The binder covers a patch of its target, a bacterial DUF1330 domain-containing protein, made up of one helix, the loop after it and the strand that follows. All structures and outcomes here come from prediction, not from measurement.

Target sequence: MSAAYLVGHVTVKNNDKWAEYRSKVPATLAPWGAELVFRGTQAASYAGEMAHPEIVVIRFPDQAAVDQWHRSAAYQALLPVRALAAEVVLTSYQD

Starting binder: SEEIRERILRAFREWMERASLSELESFAEGYREFRDEARRTGDYRQLKAFLNMHAYRDDPELRNAGELLVEALDRLYEELLERIRRQ

Here is the predicted structure of the unmutated complex.
């Protein structure tokens, strides 16, 4: 089975709520074998538009793990804080 | 090795000094829960994943350090709780 990569493109709206969200997200990810690959800020644009300057990339063992994490009660409980904290585009990719 | 372990411990202590009370409390709660589960089951994979997700991981030398940190962090857990109490 191929690994899957969760990619978030983020614009932070409220720094305190974003810090709260970030402090609680690791516990929701750990049961599913997730690993932080990369965080960063857009440095340049060479083609197309990306409205959200921050990026996070998280690798999961497979796409099923991403789906299970996303629908988990633990993660879903964080959606109200996430909504106050940031605008997020959250997608997954398989290799 | 002992050198890598000492670097990990130093990085974690430095993170504790910068972290907010909310970050410290969230970490302490998660660490206790995943540690207790790991001790009960003998399976440390979730605890390692939890540790690898935290902000001190931004240091490239500490990527995949969770296993080494698991071995060391029991020594630091009392320091973490004391720091939380001082907040």
């Amino acid at each position: 089975m191929s690994a899957a990569y969760l990619v978030g493109h983020v614009t932070v709206k409220n720094n305190d709520k974003w810090a709260e969200y970030r402090s609680k997200v690791p516990a929701t990810l750990a049961p599913w074998g997730a690993e932080l690959v990369f965080r960063g800020t857009q440095a340049a644009s060479y083609a197309g538009e990306m409205a959200h300057p921050e990026i996070v990339v998280i690798r999961f063992p497979d796409q099923a793990a991403v789906d299970q994490w996303h629908r988990s009660a633990a993660y879903q409980a964080l959606l109200p804080v996430r909504a106050l904290a940031a605008e997020v585009v959250l997608t997954s990719y398989q290799d | 090795s002992e050198e890598i372990r000492e670097r990990i411990l130093r990085a974690f202590r430095e993170w504790m000094e910068r972290a907010s009370l909310s970050e410290l409390e969230s970490f302490a709660e998660g660490y206790r829960e995943f540690r207790d589960e790991a001790r009960r089951t003998g399976d440390y994979r979730q605890l390692k994943a939890f540790l690898n997700m935290h902000a001190y991981r931004d240091d490239p030398e500490l990527r995949n350090a969770g296993e080494l940190l698991v071995e060391a962090l029991d020594r630091l857990y009392e320091e973490l709780l004391e720091r939380i109490r001082r907040q």

The binder's second helix meets the target's Ser23, Ala27, Ala30 and Pro31, while its third runs across target Pro26 to Leu36. Every mutation is in the binder, and each trial is compared with the reference, the best design so far.

## Trial 1

Phe50 to Leu makes a far weaker predicted binder than the reference. In the third helix, Phe50 lies against target Pro26 and Ala27, and the variant has no reliable placement. Leucine is also hydrophobic, but probably cannot replace a flat ring stacked against proline.

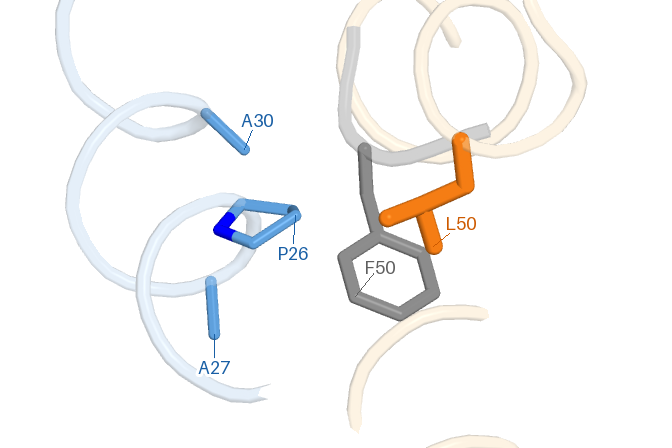
Phe50 to Leu on the reference pose near target Pro26, Ala27 and Ala30, with the old side chain gray, the new orange and target residues blue. These views use one predicted model apiece and draw its polar contacts as dashes; some don't hold up in repeat predictions, and the text doesn't count them.

## Trial 2

With Gln46 to Phe, Ala55 to Leu and Arg57 to Met in place, predicted binding falls. Gln46 touches target Pro31, Ala55 has no steady contact, and Arg57 hydrogen-bonds to the backbone of target Leu36, which methionine's side chain cannot do. The variant docks uncertainly, and no single mutation can be blamed.

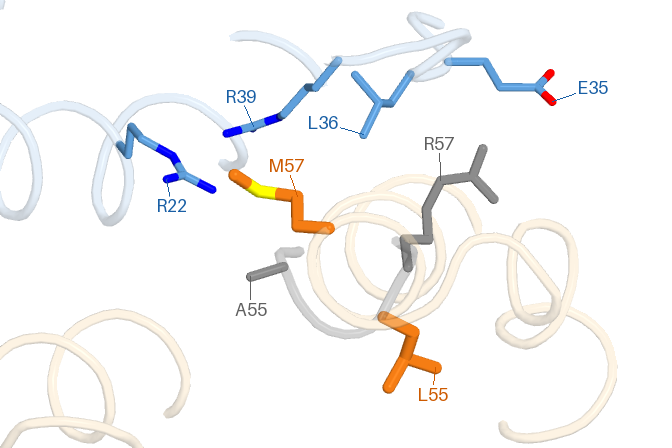
Arg57 to Met and Ala55 to Leu on the reference pose, near target Arg22, Glu35, Leu36 and Arg39.

## Trial 3

Ser26 to Asn, Phe34 to Tyr and Gln46 to Arg are a predicted step back. Ser26 hydrogen-bonds to target Ser23, and Phe34 covers target Ala27, Ala30 and Pro31. Tyrosine's hydroxyl may suit that nonpolar patch poorly, but without a settled pose the cause stays open.

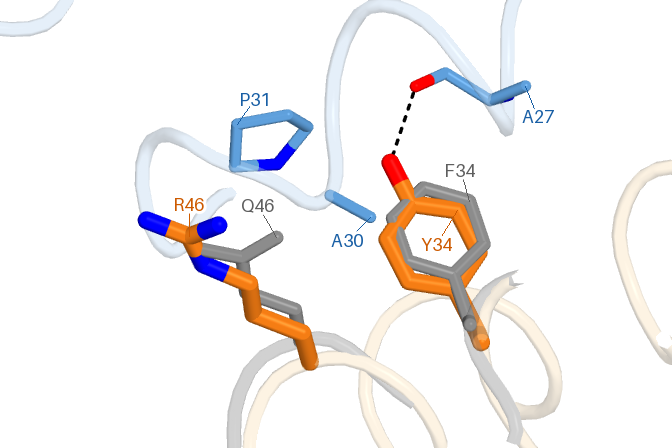
Phe34 to Tyr and Gln46 to Arg beside target Ala27, Ala30 and Pro31.

## Trial 4

Set against the reference, the variant with Met53 to Ile and Arg57 to Gln is the better predicted binder. Ile53 keeps methionine's contacts with target Pro26 and Leu29, and exchanges Glu35 and Leu36 for Ala34. Gln57 gives up the bond to target Leu36, instead hydrogen-bonding with target Arg22 and resting against it and Pro26. A neutral amide may suit that positive neighbor better than arginine does, though either mutation could explain the gain. Both carry forward.

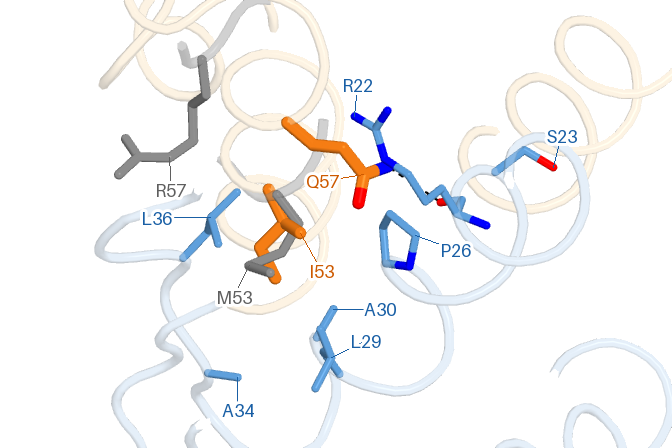
Met53 to Ile and Arg57 to Gln among target Arg22, Pro26, Leu29, Ala34 and Leu36.

## Trial 5

With Gln46 to Leu, Tyr56 to Leu and Arg63 to Tyr, predicted binding drops sharply. In the reference, Tyr56 rests on target Leu36 and hydrogen-bonds to the backbone of Val37, which the binder's loop residue Arg63 grazes. Leucine has no hydroxyl for such a bond, but the variant's placement is too uncertain to separate the effects.

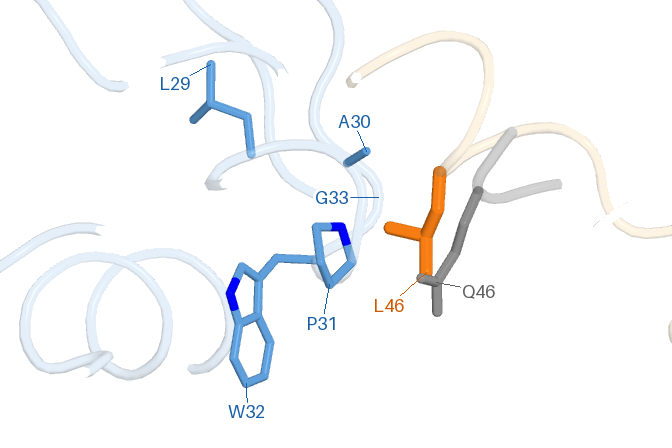
Gln46 to Leu on the reference pose, near target Leu29 through Gly33.

## Trial 6

Gln46 to Glu is a large predicted regression. Gln46 sits against target Pro31, and the variant finds no dependable pose. The two side chains have nearly the same shape, so the likely problem is negative charge at the end of the target helix, where backbone carbonyls point outward.

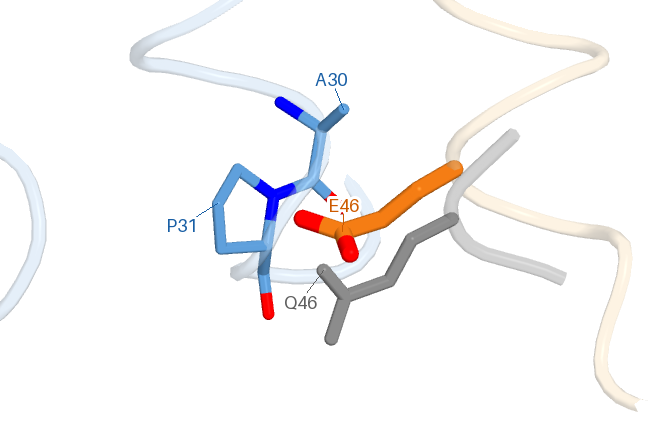
Gln46 to Glu on the reference pose, beside target Ala30 and Pro31.

## Trial 7

Between the reference and the Ile53 to Phe variant, the prediction favors the reference. The ring keeps target Pro26, Leu29 and Ala34 and adds Glu35, Leu36 and Ile58, while binder Gln46 gains target Ala30. The extra contacts do not help, perhaps because a rigid ring fits awkwardly between the target's helix and strand.

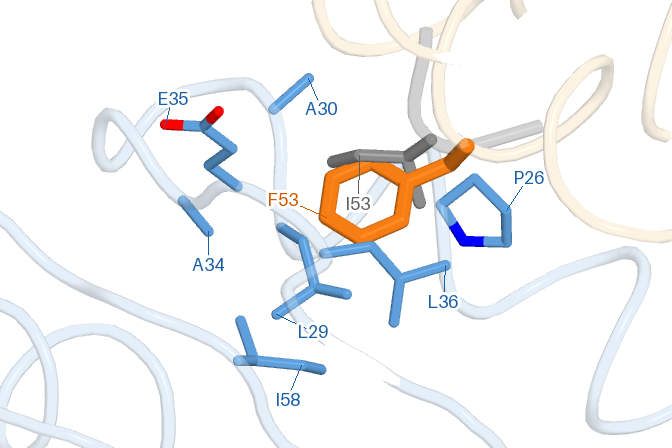
Ile53 to Phe among target Pro26, Leu29, Ala34, Glu35, Leu36 and Ile58.

## Trial 8

With Ser26 to Asn and Tyr56 to Met, predicted binding stays about level. Asn26 preserves the hydrogen bond to target Ser23 and also touches Lys24. Met56 stays on target Leu36 but loses the bond to Val37, and binder Ile53 leaves target Ala34. The changes may be minor or may cancel, and the reference stands.

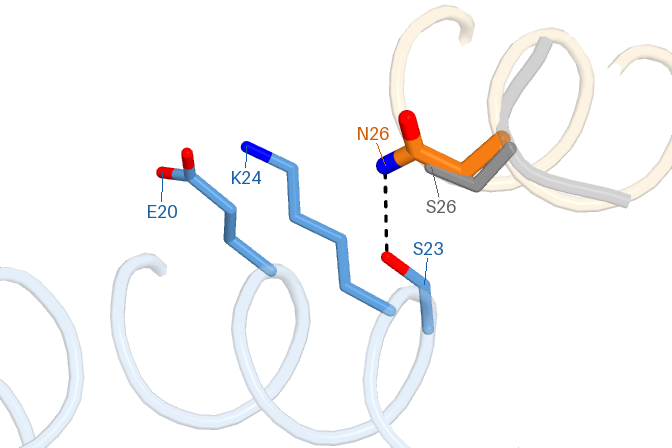
Ser26 to Asn beside target Glu20, Ser23 and Lys24.

## Trial 9

Gly30 to Ala, Gln46 to Lys and His54 to Phe together bring a predicted improvement. The binder's new Ala30 just brushes target Ala27, and Lys46 keeps the contact with target Pro31. Phe54 covers target Ser23 as well as Pro26, the residue histidine touches. In the second helix, binder Ser22 and Glu23 gain hydrogen bonds to target Lys24 and the Glu20 backbone, respectively, while binder Ser26 leaves target Ser23.

Better nonpolar cover, a steadier helix without glycine and a positive charge near the target helix's end could each contribute. All three mutations join the reference.

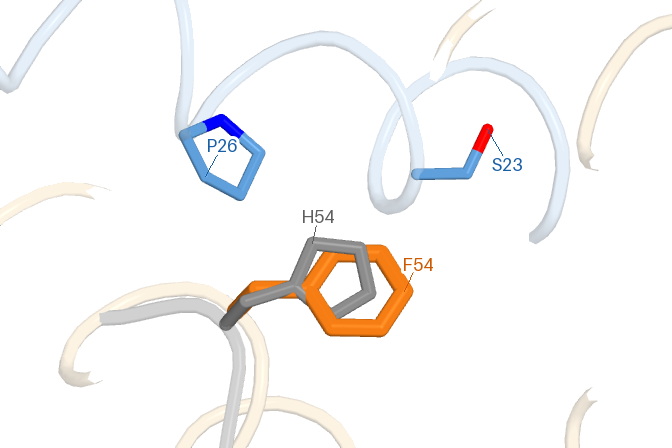
His54 to Phe against target Ser23 and Pro26.

## Trial 10

The variant with Ile53 to Tyr and Arg63 to His is predicted to bind far worse than the reference. Tyr53 trades target Ala34 for Leu36 and Ile58, bringing bulk and a hydroxyl into nonpolar surroundings. Arg63 now hydrogen-bonds to the backbone of target Val37, whereas the shorter histidine only skims Leu36 and Val37. Binder Gln57 also loses a backbone bond to target Arg39. Either mutation may be responsible.

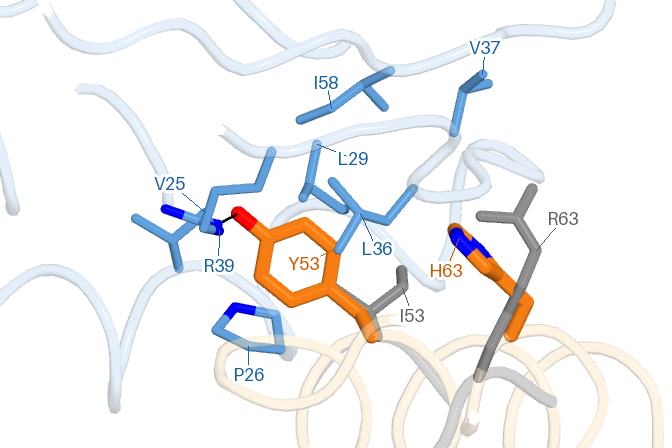
Ile53 to Tyr and Arg63 to His near target Pro26, Leu29, Leu36, Val37 and Ile58.

## Trial 11

With Glu23 to Leu and Phe50 to Tyr, predicted binding falls steeply, and no clear pose emerges. Leucine cannot reproduce Glu23's hydrogen bond to the backbone of target Glu20, and tyrosine adds a polar group to the ring covering target Pro26 and Ala27. Their shares in the loss are unknown.

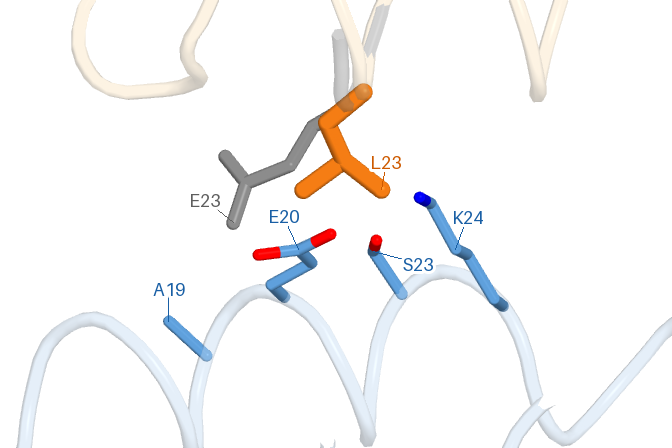
Glu23 to Leu on the reference pose, near target Ala19, Glu20, Ser23 and Lys24.

## Trial 12

Arg63 to Val is a major predicted setback. Valine cannot make arginine's hydrogen bond to the backbone of target Val37, and the variant has no trustworthy placement. It also removes a positive charge and may reshape the binder's loop, so the bond need not be the cause.

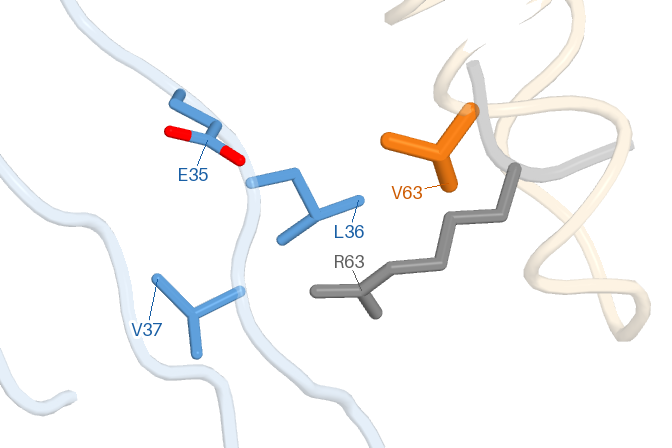
Arg63 to Val on the reference pose, near target Glu35, Leu36 and Val37.

## Trial 13

The reference is a far better predicted binder than the variant with Lys46 to Glu and Pro60 to Ala, which docks uncertainly. Lys46 touches target Pro31, while Pro60, in a binder loop, has no lasting target contact. The result agrees with trial 6 on glutamate, though losing proline may also loosen the loop.

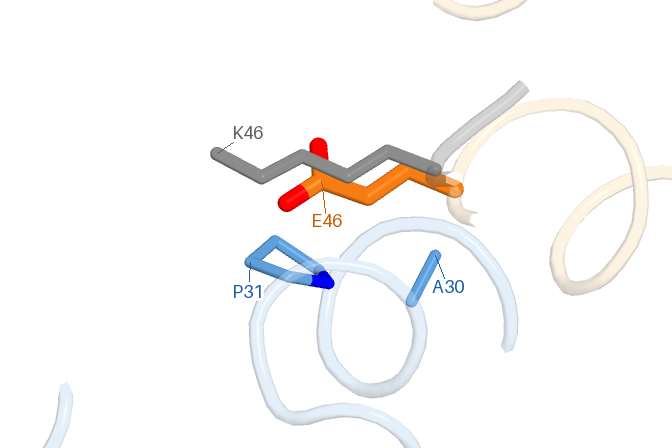
Lys46 to Glu on the reference pose, beside target Ala30 and Pro31.

## Trial 14

With Ile53 to Phe and Gln57 to Trp, predicted binding declines. Phe53 spreads as in trial 7. Trp57 lies against target Arg22, Leu36, Arg39 and Val56 and keeps a backbone bond to Arg39, but loses glutamine's bonds with Arg22. Binder Glu23 stops packing against target Glu20. Phe53 is already unfavorable alone, so tryptophan's own effect is unclear.

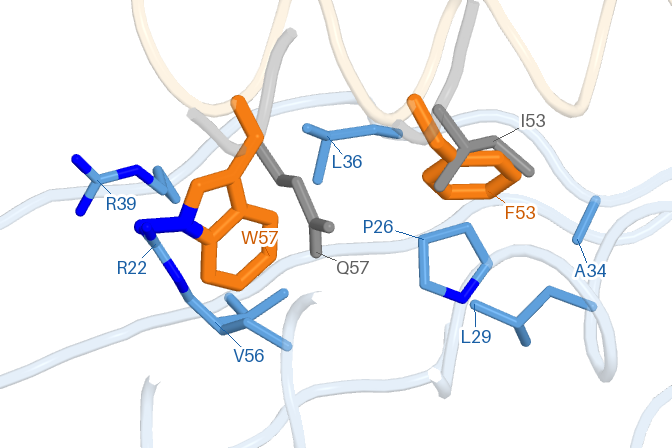
Ile53 to Phe and Gln57 to Trp near target Arg22, Pro26, Leu29, Leu36 and Arg39.

## Trial 15

Asp58 to Leu is a large predicted improvement. Asp58, in the third helix, forms a salt bridge with target Arg22, whereas Leu58 makes no steady target contact. Binder Arg63 also loses its bond to target Val37. The contacts do not explain the gain, but leucine favors helices more than aspartate does and may steady the binder. Leu58 carries forward.

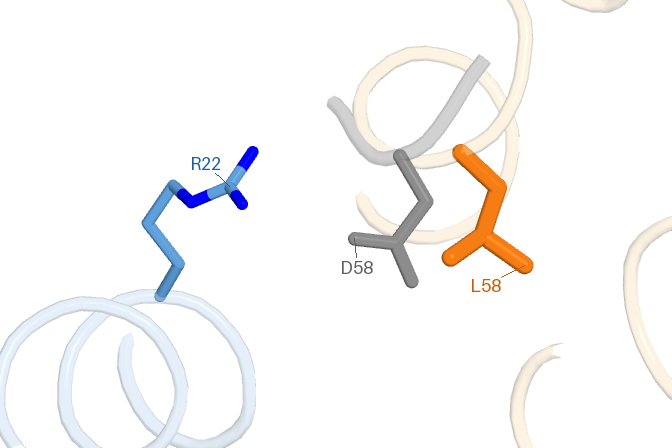
Asp58 to Leu near target Arg22.

## Trial 16

Compared with the reference, the Phe50 to Val and Tyr56 to Met variant is predicted to bind much more weakly. Val50 still touches target Pro26 and Ala27, with a smaller side chain. Met56 keeps target Leu36, swaps Val37 for Phe38 and makes a backbone bond to Arg39. Binder Ser22 loses target Lys24, and binder Ile53 loses target Ala34. Met56 is tolerated in trial 8, making the missing ring at 50 the likelier cause.

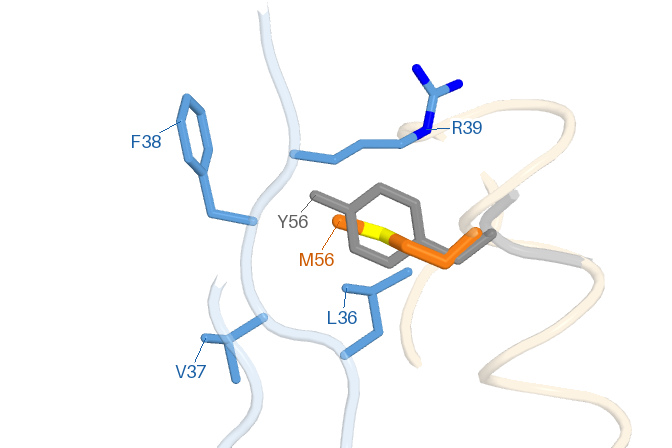
Tyr56 to Met along target Leu36, Val37, Phe38 and Arg39.

## Trial 17

With Phe54 to Ile, predicted binding falls. Isoleucine keeps target Pro26 but no longer reaches Ser23, and binder Ile53 loses target Ala34 and Leu36. The broader ring probably covers this helix face better and supports its neighbor.

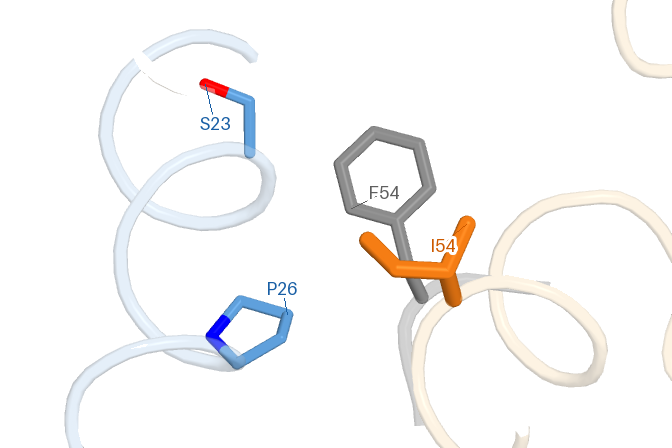
Phe54 to Ile against target Ser23 and Pro26.

## What the target wants

The best design comes from trial 15 and is predicted to bind far better than the start, with a confidently modelled interface. It carries Gly30 to Ala, Gln46 to Lys, Met53 to Ile, His54 to Phe, Arg57 to Gln and Asp58 to Leu.

Final binder: SEEIRERILRAFREWMERASLSELESFAEAYREFRDEARRTGDYRKLKAFLNIFAYQLDPELRNAGELLVEALDRLYEELLERIRRQ

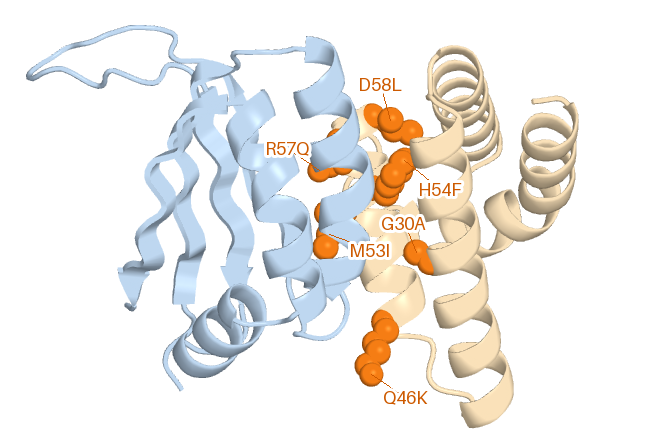
The final complex, with the target pale blue, the binder pale orange and side chains that differ from the start as orange spheres.

The predictions favor nonpolar cover around target Pro26: phenylalanine at binder positions 50 and 54, with compact isoleucine at 53 between the target's helix and strand. Binder Phe34 and Ala49 extend that cover toward target Ala30, and Tyr56 lies along the target strand, though none of these is tested alone.

At the edges, the favored design has lysine at 46 beside target Pro31, glutamine at 57 bonding with target Arg22, and polar Ser22 and Glu23 reaching target Lys24 and Glu20. Leucine is preferred to aspartate at 58, even at the cost of a salt bridge. Arg63 is best kept, although its hydrogen bond appears dispensable.

The predictions argue against replacing Phe50, putting a ring at 53, shrinking 54 to isoleucine or placing glutamate at 46.